A binder at this site on a forkhead-associated protein from an unclassified Mycobacterium faced a mixed chemical problem. It had to cover nonpolar, largely helical surface while finding partners for the charged side chains and exposed backbone groups nearby.

Target sequence: MAETVELAMHTLLTAISELPEPTHPDFSPKATKTLADLRRLERLASSAARNAKGSPSVILALSGVRRSYNDLMMRAARSPAATLGQRLYGARHRAELNLEEAANGAGLPVSVLEDAEAERSIAPEAARAIENLIAQLTIS

Starting antibody Fv: VH: QVQLQQSDAELVKPGASVKISCKASGYTFTFLFIHWVKQKPEQGLEWIGYILLFLGRTKYNEKFKGKATLTADKSSSTAYMQLNSLTSEDSAVYFCKMGDPFYWGQGTTLTVSS VL: DIVMTQSQKFMSTSLGNRVSVTCKASQNIYDDLAWFQQKPGQSPKTLIYSASTRHSGVPDRFTGSGSGTDFTLTINNVQSEDLAEYFCQQYESSVRTFGGGTKLEIK

Predicted structure:
Amino acid sequence: MAETVELAMHTLLTAISELPEPTHPDFSPKATKTLADLRRLERLASSAARNAKGSPSVILALSGVRRSYNDLMMRAARSPAATLGQRLYGARHRAELNLEEAANGAGLPVSVLEDAEAERSIAPEAARAIENLIAQLTIS
Amino acid sequence: QVQLQQSDAELVKPGASVKISCKASGYTFTFLFIHWVKQKPEQGLEWIGYILLFLGRTKYNEKFKGKATLTADKSSSTAYMQLNSLTSEDSAVYFCKMGDPFYWGQGTTLTVSS
Amino acid sequence: DIVMTQSQKFMSTSLGNRVSVTCKASQNIYDDLAWFQQKPGQSPKTLIYSASTRHSGVPDRFTGSGSGTDFTLTINNVQSEDLAEYFCQQYESSVRTFGGGTKLEIK
Repeated sequence: MAETVELAMHTLLTAISELPEPTHPDFSPKATKTLADLRRLERLASSAARNAKGSPSVILALSGVRRSYNDLMMRAARSPAATLGQRLYGARHRAELNLEEAANGAGLPVSVLEDAEAERSIAPEAARAIENLIAQLTIS
Repeated sequence: QVQLQQSDAELVKPGASVKISCKASGYTFTFLFIHWVKQKPEQGLEWIGYILLFLGRTKYNEKFKGKATLTADKSSSTAYMQLNSLTSEDSAVYFCKMGDPFYWGQGTTLTVSS
Repeated sequence: DIVMTQSQKFMSTSLGNRVSVTCKASQNIYDDLAWFQQKPGQSPKTLIYSASTRHSGVPDRFTGSGSGTDFTLTINNVQSEDLAEYFCQQYESSVRTFGGGTKLEIK
């Protein structure tokens, strides 16, 4: 299992290394796809960590997936074409706020912010509340 | 309109401590970051740290850890900076500043003199 | 820490001229840069944020430009009240840092 995660990570790390600058029109679509793949790999690695009772090799692989996800999300948030979820992730991490704190600031359930960051559909009024939160945090 | 009102100038002896206040008013932000900045004559500005007023979360410039302690009183919207073990190197004007980019307090002059 | 460098410590100009104050970051800060004006005996005043966005009430003769590592504050049609020191500050990092300042004299 750790070997399977590491092989998939190698492919994703190559994709990350080949990304253009965030201002390039190809960046956002490719980064968004890679982030979706990292989310899927994180779920697999997390499940494997539970089944392997915290095997050191699986834990290290999971940590690497999470670090790459965070780094790419922070990079994607800087793109002019960043998604709402990418902008939310970047704004709250730079402000050092967790999801619960950010959700309280937006007046929304945590699950709605989770959905936004995972590029899942959210209601238009929730999107507007998240836009307002991002604006506040960006100038803090 | 947003205002940051700082406490009056202080004249203190070496080895003492001082606590400078910064009262925020007129803001509409959910998250209120109060930064502290040191300015010595003919020297630049040095960032000391911030406090997220309503959460009490702090961040410090490593240079000022142990020298400065940031606290807040949520009910009065007031941030505080305590400076310990004062020396002549601590003589400066200290500003509070609301988050980026907008508002500066009027400054508090600290003079450390024997 | 991100080092902010203002290579010109002093500048002198005449009324009506155009001057440019430069600021260089030691690493990419995107557009997370502010410019402040400090007149003698006063607290700083925010002029520009997000590298190029003018703060409310700031005259349009003040413009900010640049991104990444190289930034410029331009003062067009310099007025006598522009006698001040000008500082840049980055806020890309949670550890904020300032430039050393540029003092503008007006002949």

All structures were computed, and every effect on binding described here came from a calculated interface score rather than a measurement. Numbering runs sequentially along each chain, without an antibody scheme. Binder residues carry HC (heavy chain) or LC (light chain), and unprefixed residues belong to the target. Each design was compared with the parent, the best design up to that point.

At the start, HC F31 lay against L97, G105, L133 and L137, while CDR-H3 covered I139. HC R57 and HC K59 formed salt bridges with E101 and E96, respectively, and LC D32 and LC E92 both paired with R78.

## Design 1

HC F31H, HC G99A and LC Y30W together scored below the parent. Histidine kept none of the phenylalanine's nonpolar contacts, and neighboring HC T30 lost its backbone hydrogen bond to Q136. HC A99 settled against S140 and LC W30 still covered R78, so the more polar ring on a leucine-rich patch was the likeliest cause.

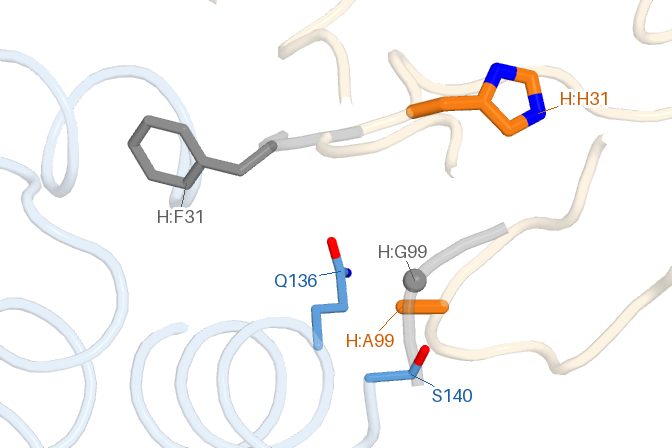
HC F31H and HC G99A near Q136 and S140, with the old binder laid onto the new pose, old side chains gray, new ones orange and target residues blue. Each close-up shows one of several predicted models, with close polar atoms joined by dashes; a bond that most other predictions lack is treated as absent in the text.

## Design 2

With HC G99S and HC F102L, the design came out ahead in the prediction and became the parent. Leucine took over the ring's contact with I139, a reasonable aliphatic match, while serine only grazed that residue. LC R96 lost its hydrogen bond to the S140 backbone. These contacts did not explain the gain.

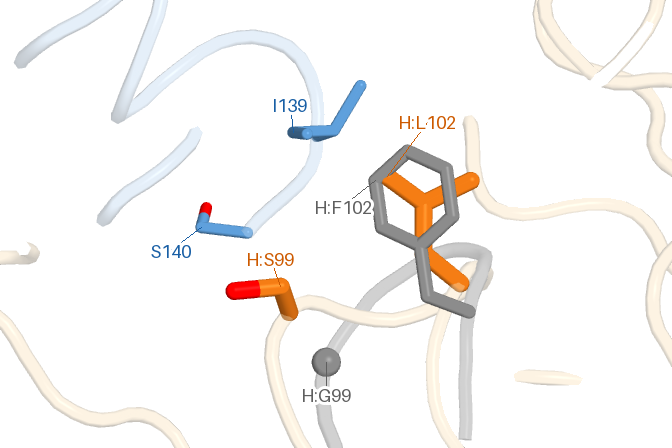
HC G99S and HC F102L beside I139 and S140.

## Design 3

The combination of HC F33L, HC S99N and LC Y91R was far inferior by the score, and no reliable binding mode emerged. In the parent, HC F33 had rested on S140, with HC S99 and LC Y91 brushing I139 and T138. Losing two rings and adding a charge around this short stretch may have spoiled the fit.

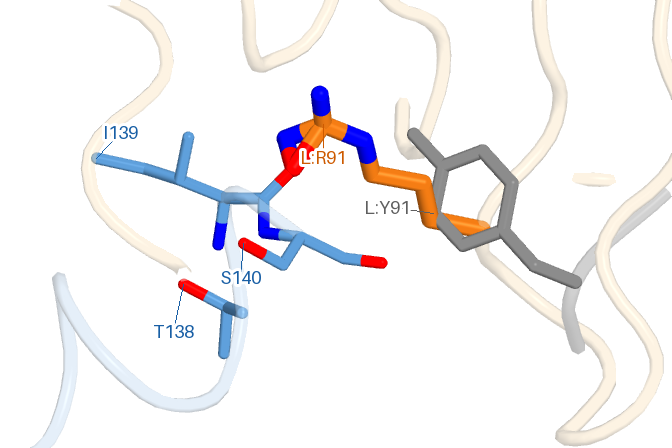
LC Y91R with T138, I139 and S140.

## Design 4

HC F33Y with LC R96Y scored below the parent. HC Y33 kept the S140 contact and added a hydrogen bond to the A95 backbone, but LC Y96 lost the arginine's light touch on S140. Hydrogen bonds from HC T30 to Q136 and HC H35 to S140 also disappeared, as did HC L55 packing on E101. The new bond apparently could not offset these losses.

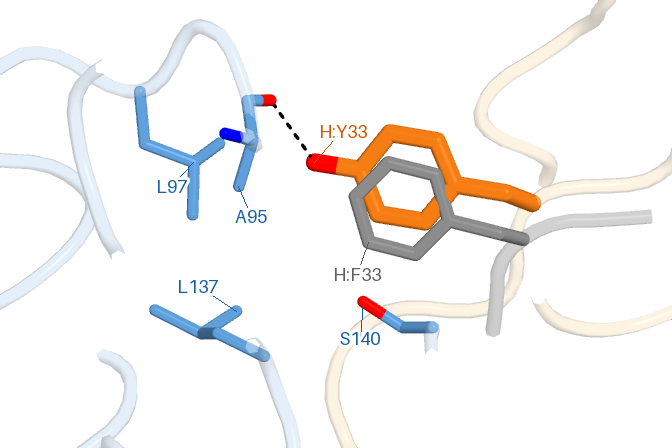
HC F33Y among A95, L97, L137 and S140.

## Design 5

HC F31L, HC R57M and HC P101G left the design far behind in the prediction, without a trustworthy pose. The substitutions removed the ring spanning the nonpolar patch and the arginine that bound both E101 and the E96 backbone. Methionine could replace neither polar interaction, and glycine may have loosened CDR-H3. Their separate costs remained unknown.

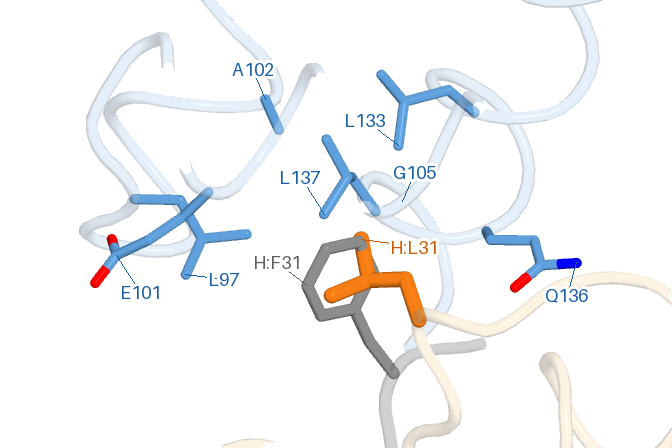
HC F31L at the patch including L97, G105, L133 and L137.

## Design 6

A design carrying HC F29H, LC Y30Q and LC S94N was inferior by the score. HC H29 still met Q136, and LC Q30 added a hydrogen bond to R78 while staying against it. LC N94 lost a marginal contact with E96, and HC H35 its bond to S140. Giving up an aromatic face beside arginine may have cost something, though gains and losses elsewhere blurred the cause.

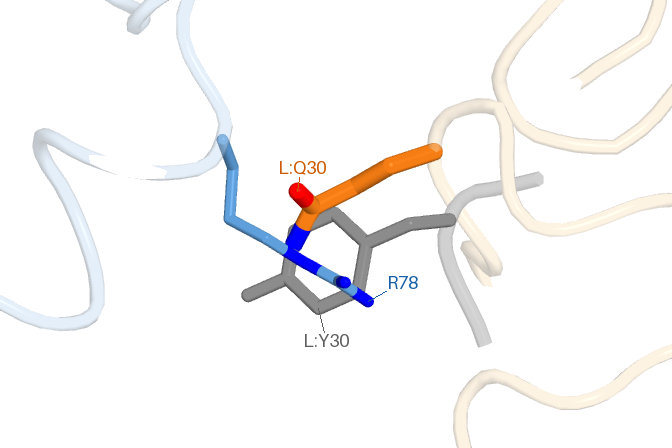
LC Y30Q next to R78.

## Design 7

HC T30S, LC Y30M and LC S94Y scored far below the parent, and the complex could not be placed with confidence. HC T30 had hydrogen-bonded to Q136, which serine could in principle also do. The ring on R78 was gone, and a bulky tyrosine replaced a serine near E96. Either might have disturbed binding in the model.

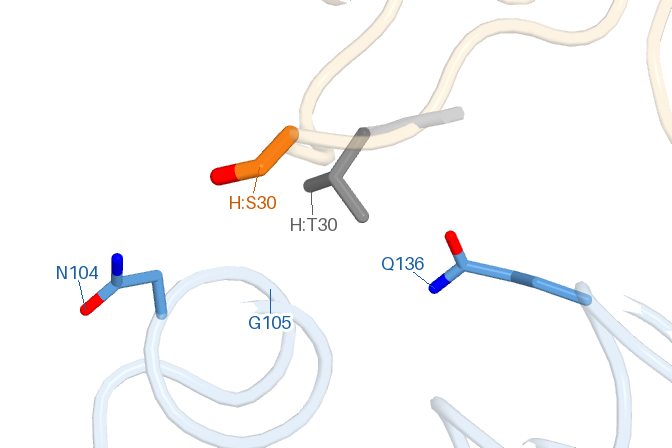
HC T30S near N104, G105 and Q136.

## Design 8

HC F29G, HC S99G and LC D31N came out about level with the parent, which was retained. HC G29 only skimmed Q136, and HC T30 exchanged its bonds to Q136 for contact with G105. HC G99 and LC N31 made only glancing contacts. Unless opposing effects cancelled, neither the HC F29 ring nor the HC S99 hydroxyl contributed much here.

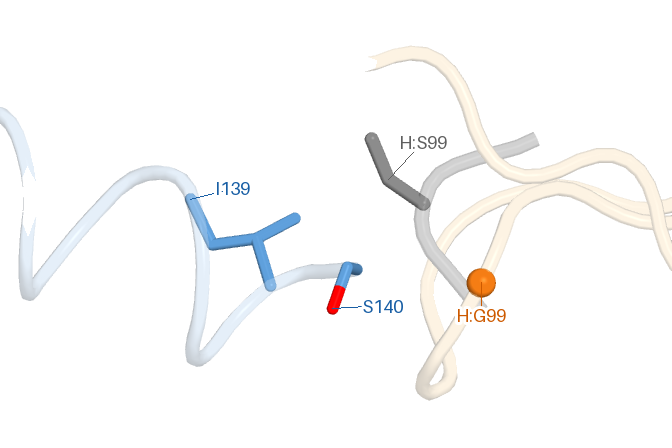
HC S99G beside I139 and S140.

## Design 9

Pairing HC F31V with HC K59L proved far inferior by the score and gave no dependable pose. Valine was probably too short to span the patch from L97 to L137, and leucine could not preserve the salt bridge with E96. As in design 5, the ring and a positive charge were lost together, so neither could be blamed alone.

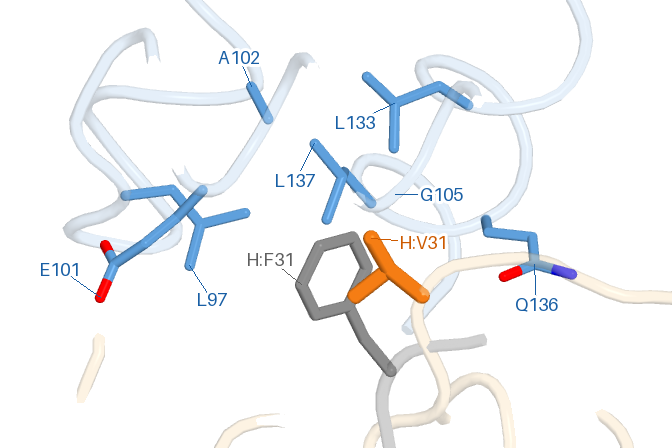
HC F31V with L97, G105, L133 and L137.

## Design 10

HC F33W, HC D100P and LC D31N scored above the parent and were carried forward. Tryptophan extended the S140 contact to A95 and L137. Proline lay against Q136 and I139, where aspartate had made little contact, while LC N31 just reached R78. HC S99 and LC R96 gained hydrogen bonds to the I139 and S140 backbones, respectively, although some bonds to Q136 were lost. Broader nonpolar coverage plausibly drove the gain.

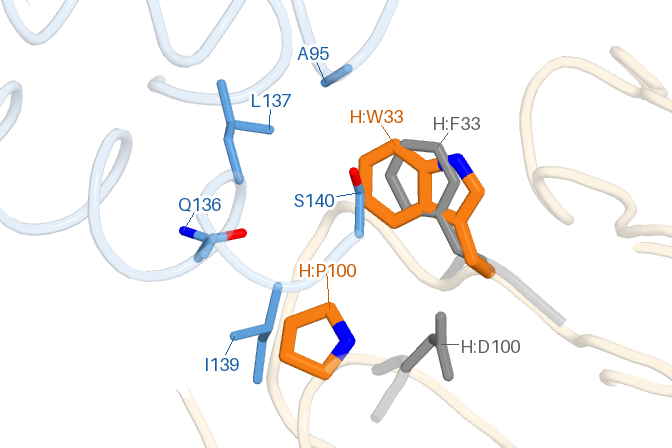
HC F33W and HC D100P with A95, Q136, L137, I139 and S140.

## Design 11

Adding HC F29G, HC G56D and HC P101V put the design ahead in the prediction, making it the new parent. None of the new residues held a steady target contact, and the HC F29 contact with Q136 was gone. However, HC F31 reached A106, HC F54 met G105 and HC S99 closed on S140, while HC W33 left A95. The benefit seemed indirect, perhaps through resettled loops.

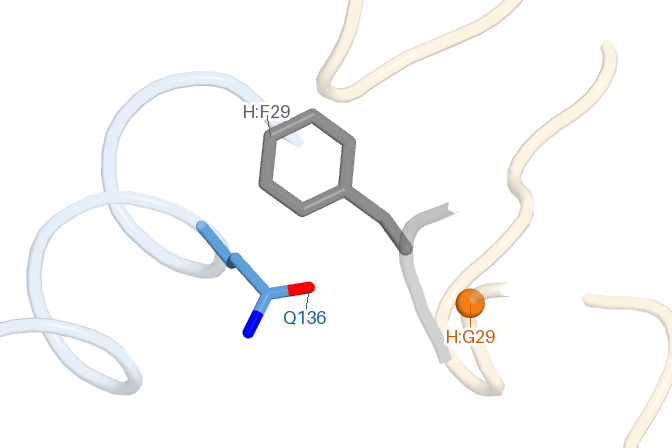
HC F29G near Q136.

## Design 12

HC S99I and HC L102R came out behind in the prediction. Isoleucine touched I139 and S140 but lacked the serine's hydrogen bond to the I139 backbone. Arginine traded nonpolar contact with I139 for a hydrogen bond to S140. HC W33 also shifted from L137 and S140 to I139, suggesting that the larger side chains crowded this corner.

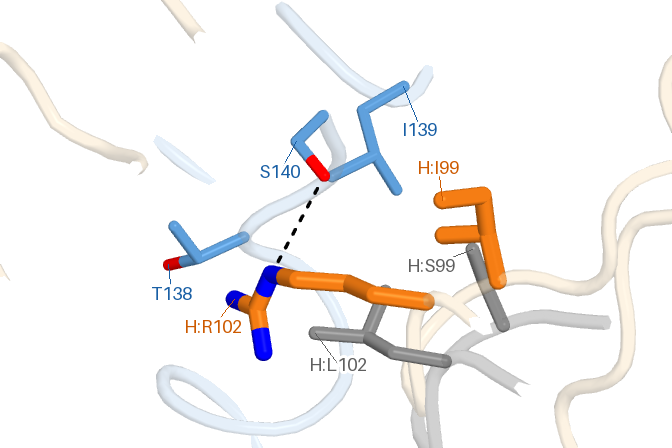
HC S99I and HC L102R around T138, I139 and S140.

## Design 13

With HC W33N, HC F54K and LC R96S, the design scored far below the parent, and its pose moved. Asparagine lost the tryptophan's contacts with L137 and S140, lysine left G105 and scarcely reached N104, and serine lost the bond to the S140 backbone. Removing two broad rings and a long hydrogen-bond donor probably left too little to hold the original orientation.

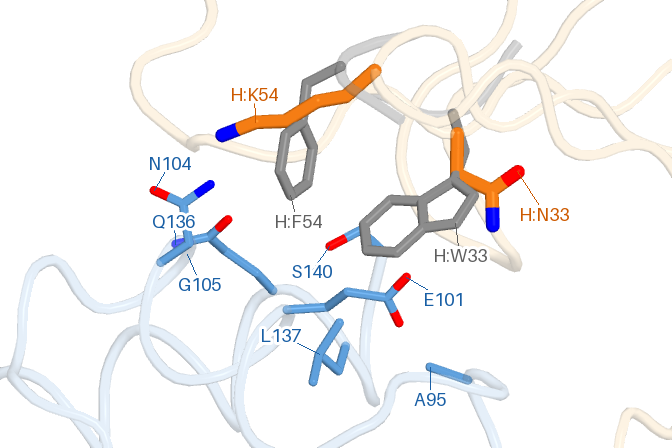
HC W33N and HC F54K with N104, G105, L137 and S140.

## Design 14

HC R57A plus HC P100T was inferior by the score. Alanine gave up both the E101 salt bridge and the hydrogen bond to the E96 backbone. Threonine replaced proline's packing on Q136 and I139 with hydrogen bonds to the I139 and S140 backbones. These new bonds apparently did not repay the lost charge pair and packing.

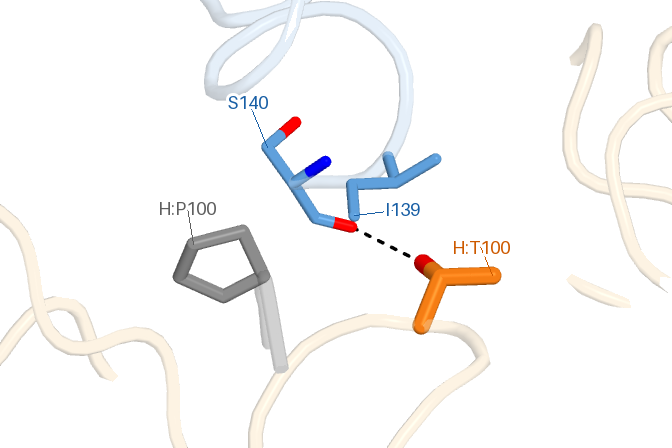
HC P100T beside I139 and S140, with the old binder laid onto the new pose.

## Design 15

HC L102I and LC Y30F scored about the same as the parent and were not adopted. Isoleucine stayed on I139 and phenylalanine on R78, though a few neighboring heavy-chain contacts dropped away. Both positions seemed to tolerate conservative substitution, with no evident need for the tyrosine hydroxyl.

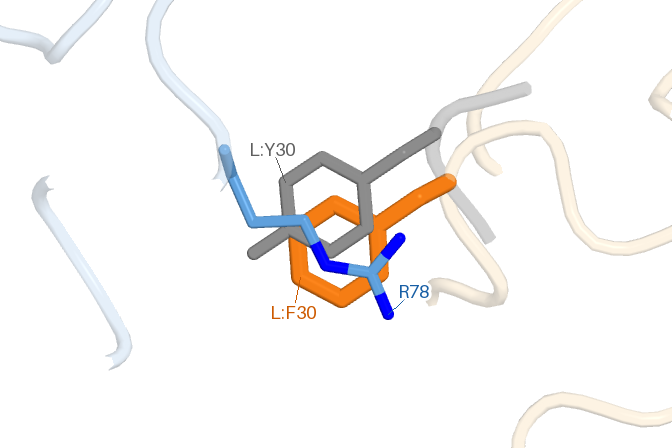
LC Y30F next to R78.

## What the predictions favored

Design 11 was the best overall, scoring far above the start with a confidently predicted interface. It carried HC F29G, HC F33W, HC G56D, HC G99S, HC D100P, HC P101V, HC F102L and LC D31N.

Final sequence: VH: QVQLQQSDAELVKPGASVKISCKASGYTGTFLWIHWVKQKPEQGLEWIGYILLFLDRTKYNEKFKGKATLTADKSSSTAYMQLNSLTSEDSAVYFCKMSPVLYWGQGTTLTVSS VL: DIVMTQSQKFMSTSLGNRVSVTCKASQNIYNDLAWFQQKPGQSPKTLIYSASTRHSGVPDRFTGSGSGTDFTLTINNVQSEDLAEYFCQQYESSVRTFGGGTKLEIK

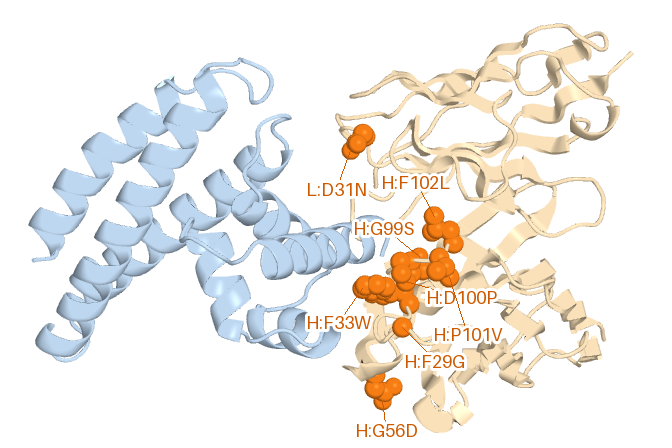
The final complex, with the target pale blue, the binder pale orange and side chains that differ from the start as orange spheres.

The predictions favored an aromatic core: HC F31 across L97, G105, A106, L133 and L137, HC W33 on L137 and S140, and HC F54 on G105. Around I139 they favored nonpolar HC P100 and leucine or isoleucine at HC 102, with small HC S99 and long LC R96 bonding to the I139 and S140 backbones. The favored designs also kept complementary charges, with HC R57 on E101, HC K59 on E96, and LC D32 and LC E92 on R78 beside a ring at LC 30.

Because substitutions always came in groups, these preferences remained inferences. The changes to avoid, by the score, were smaller or more polar residues at HC 31 and HC 33, loss of the charges facing E96 and E101, and bulk at HC 99 with a charge at HC 102. New hydrogen bonds did not rescue designs that gave up established packing or salt bridges.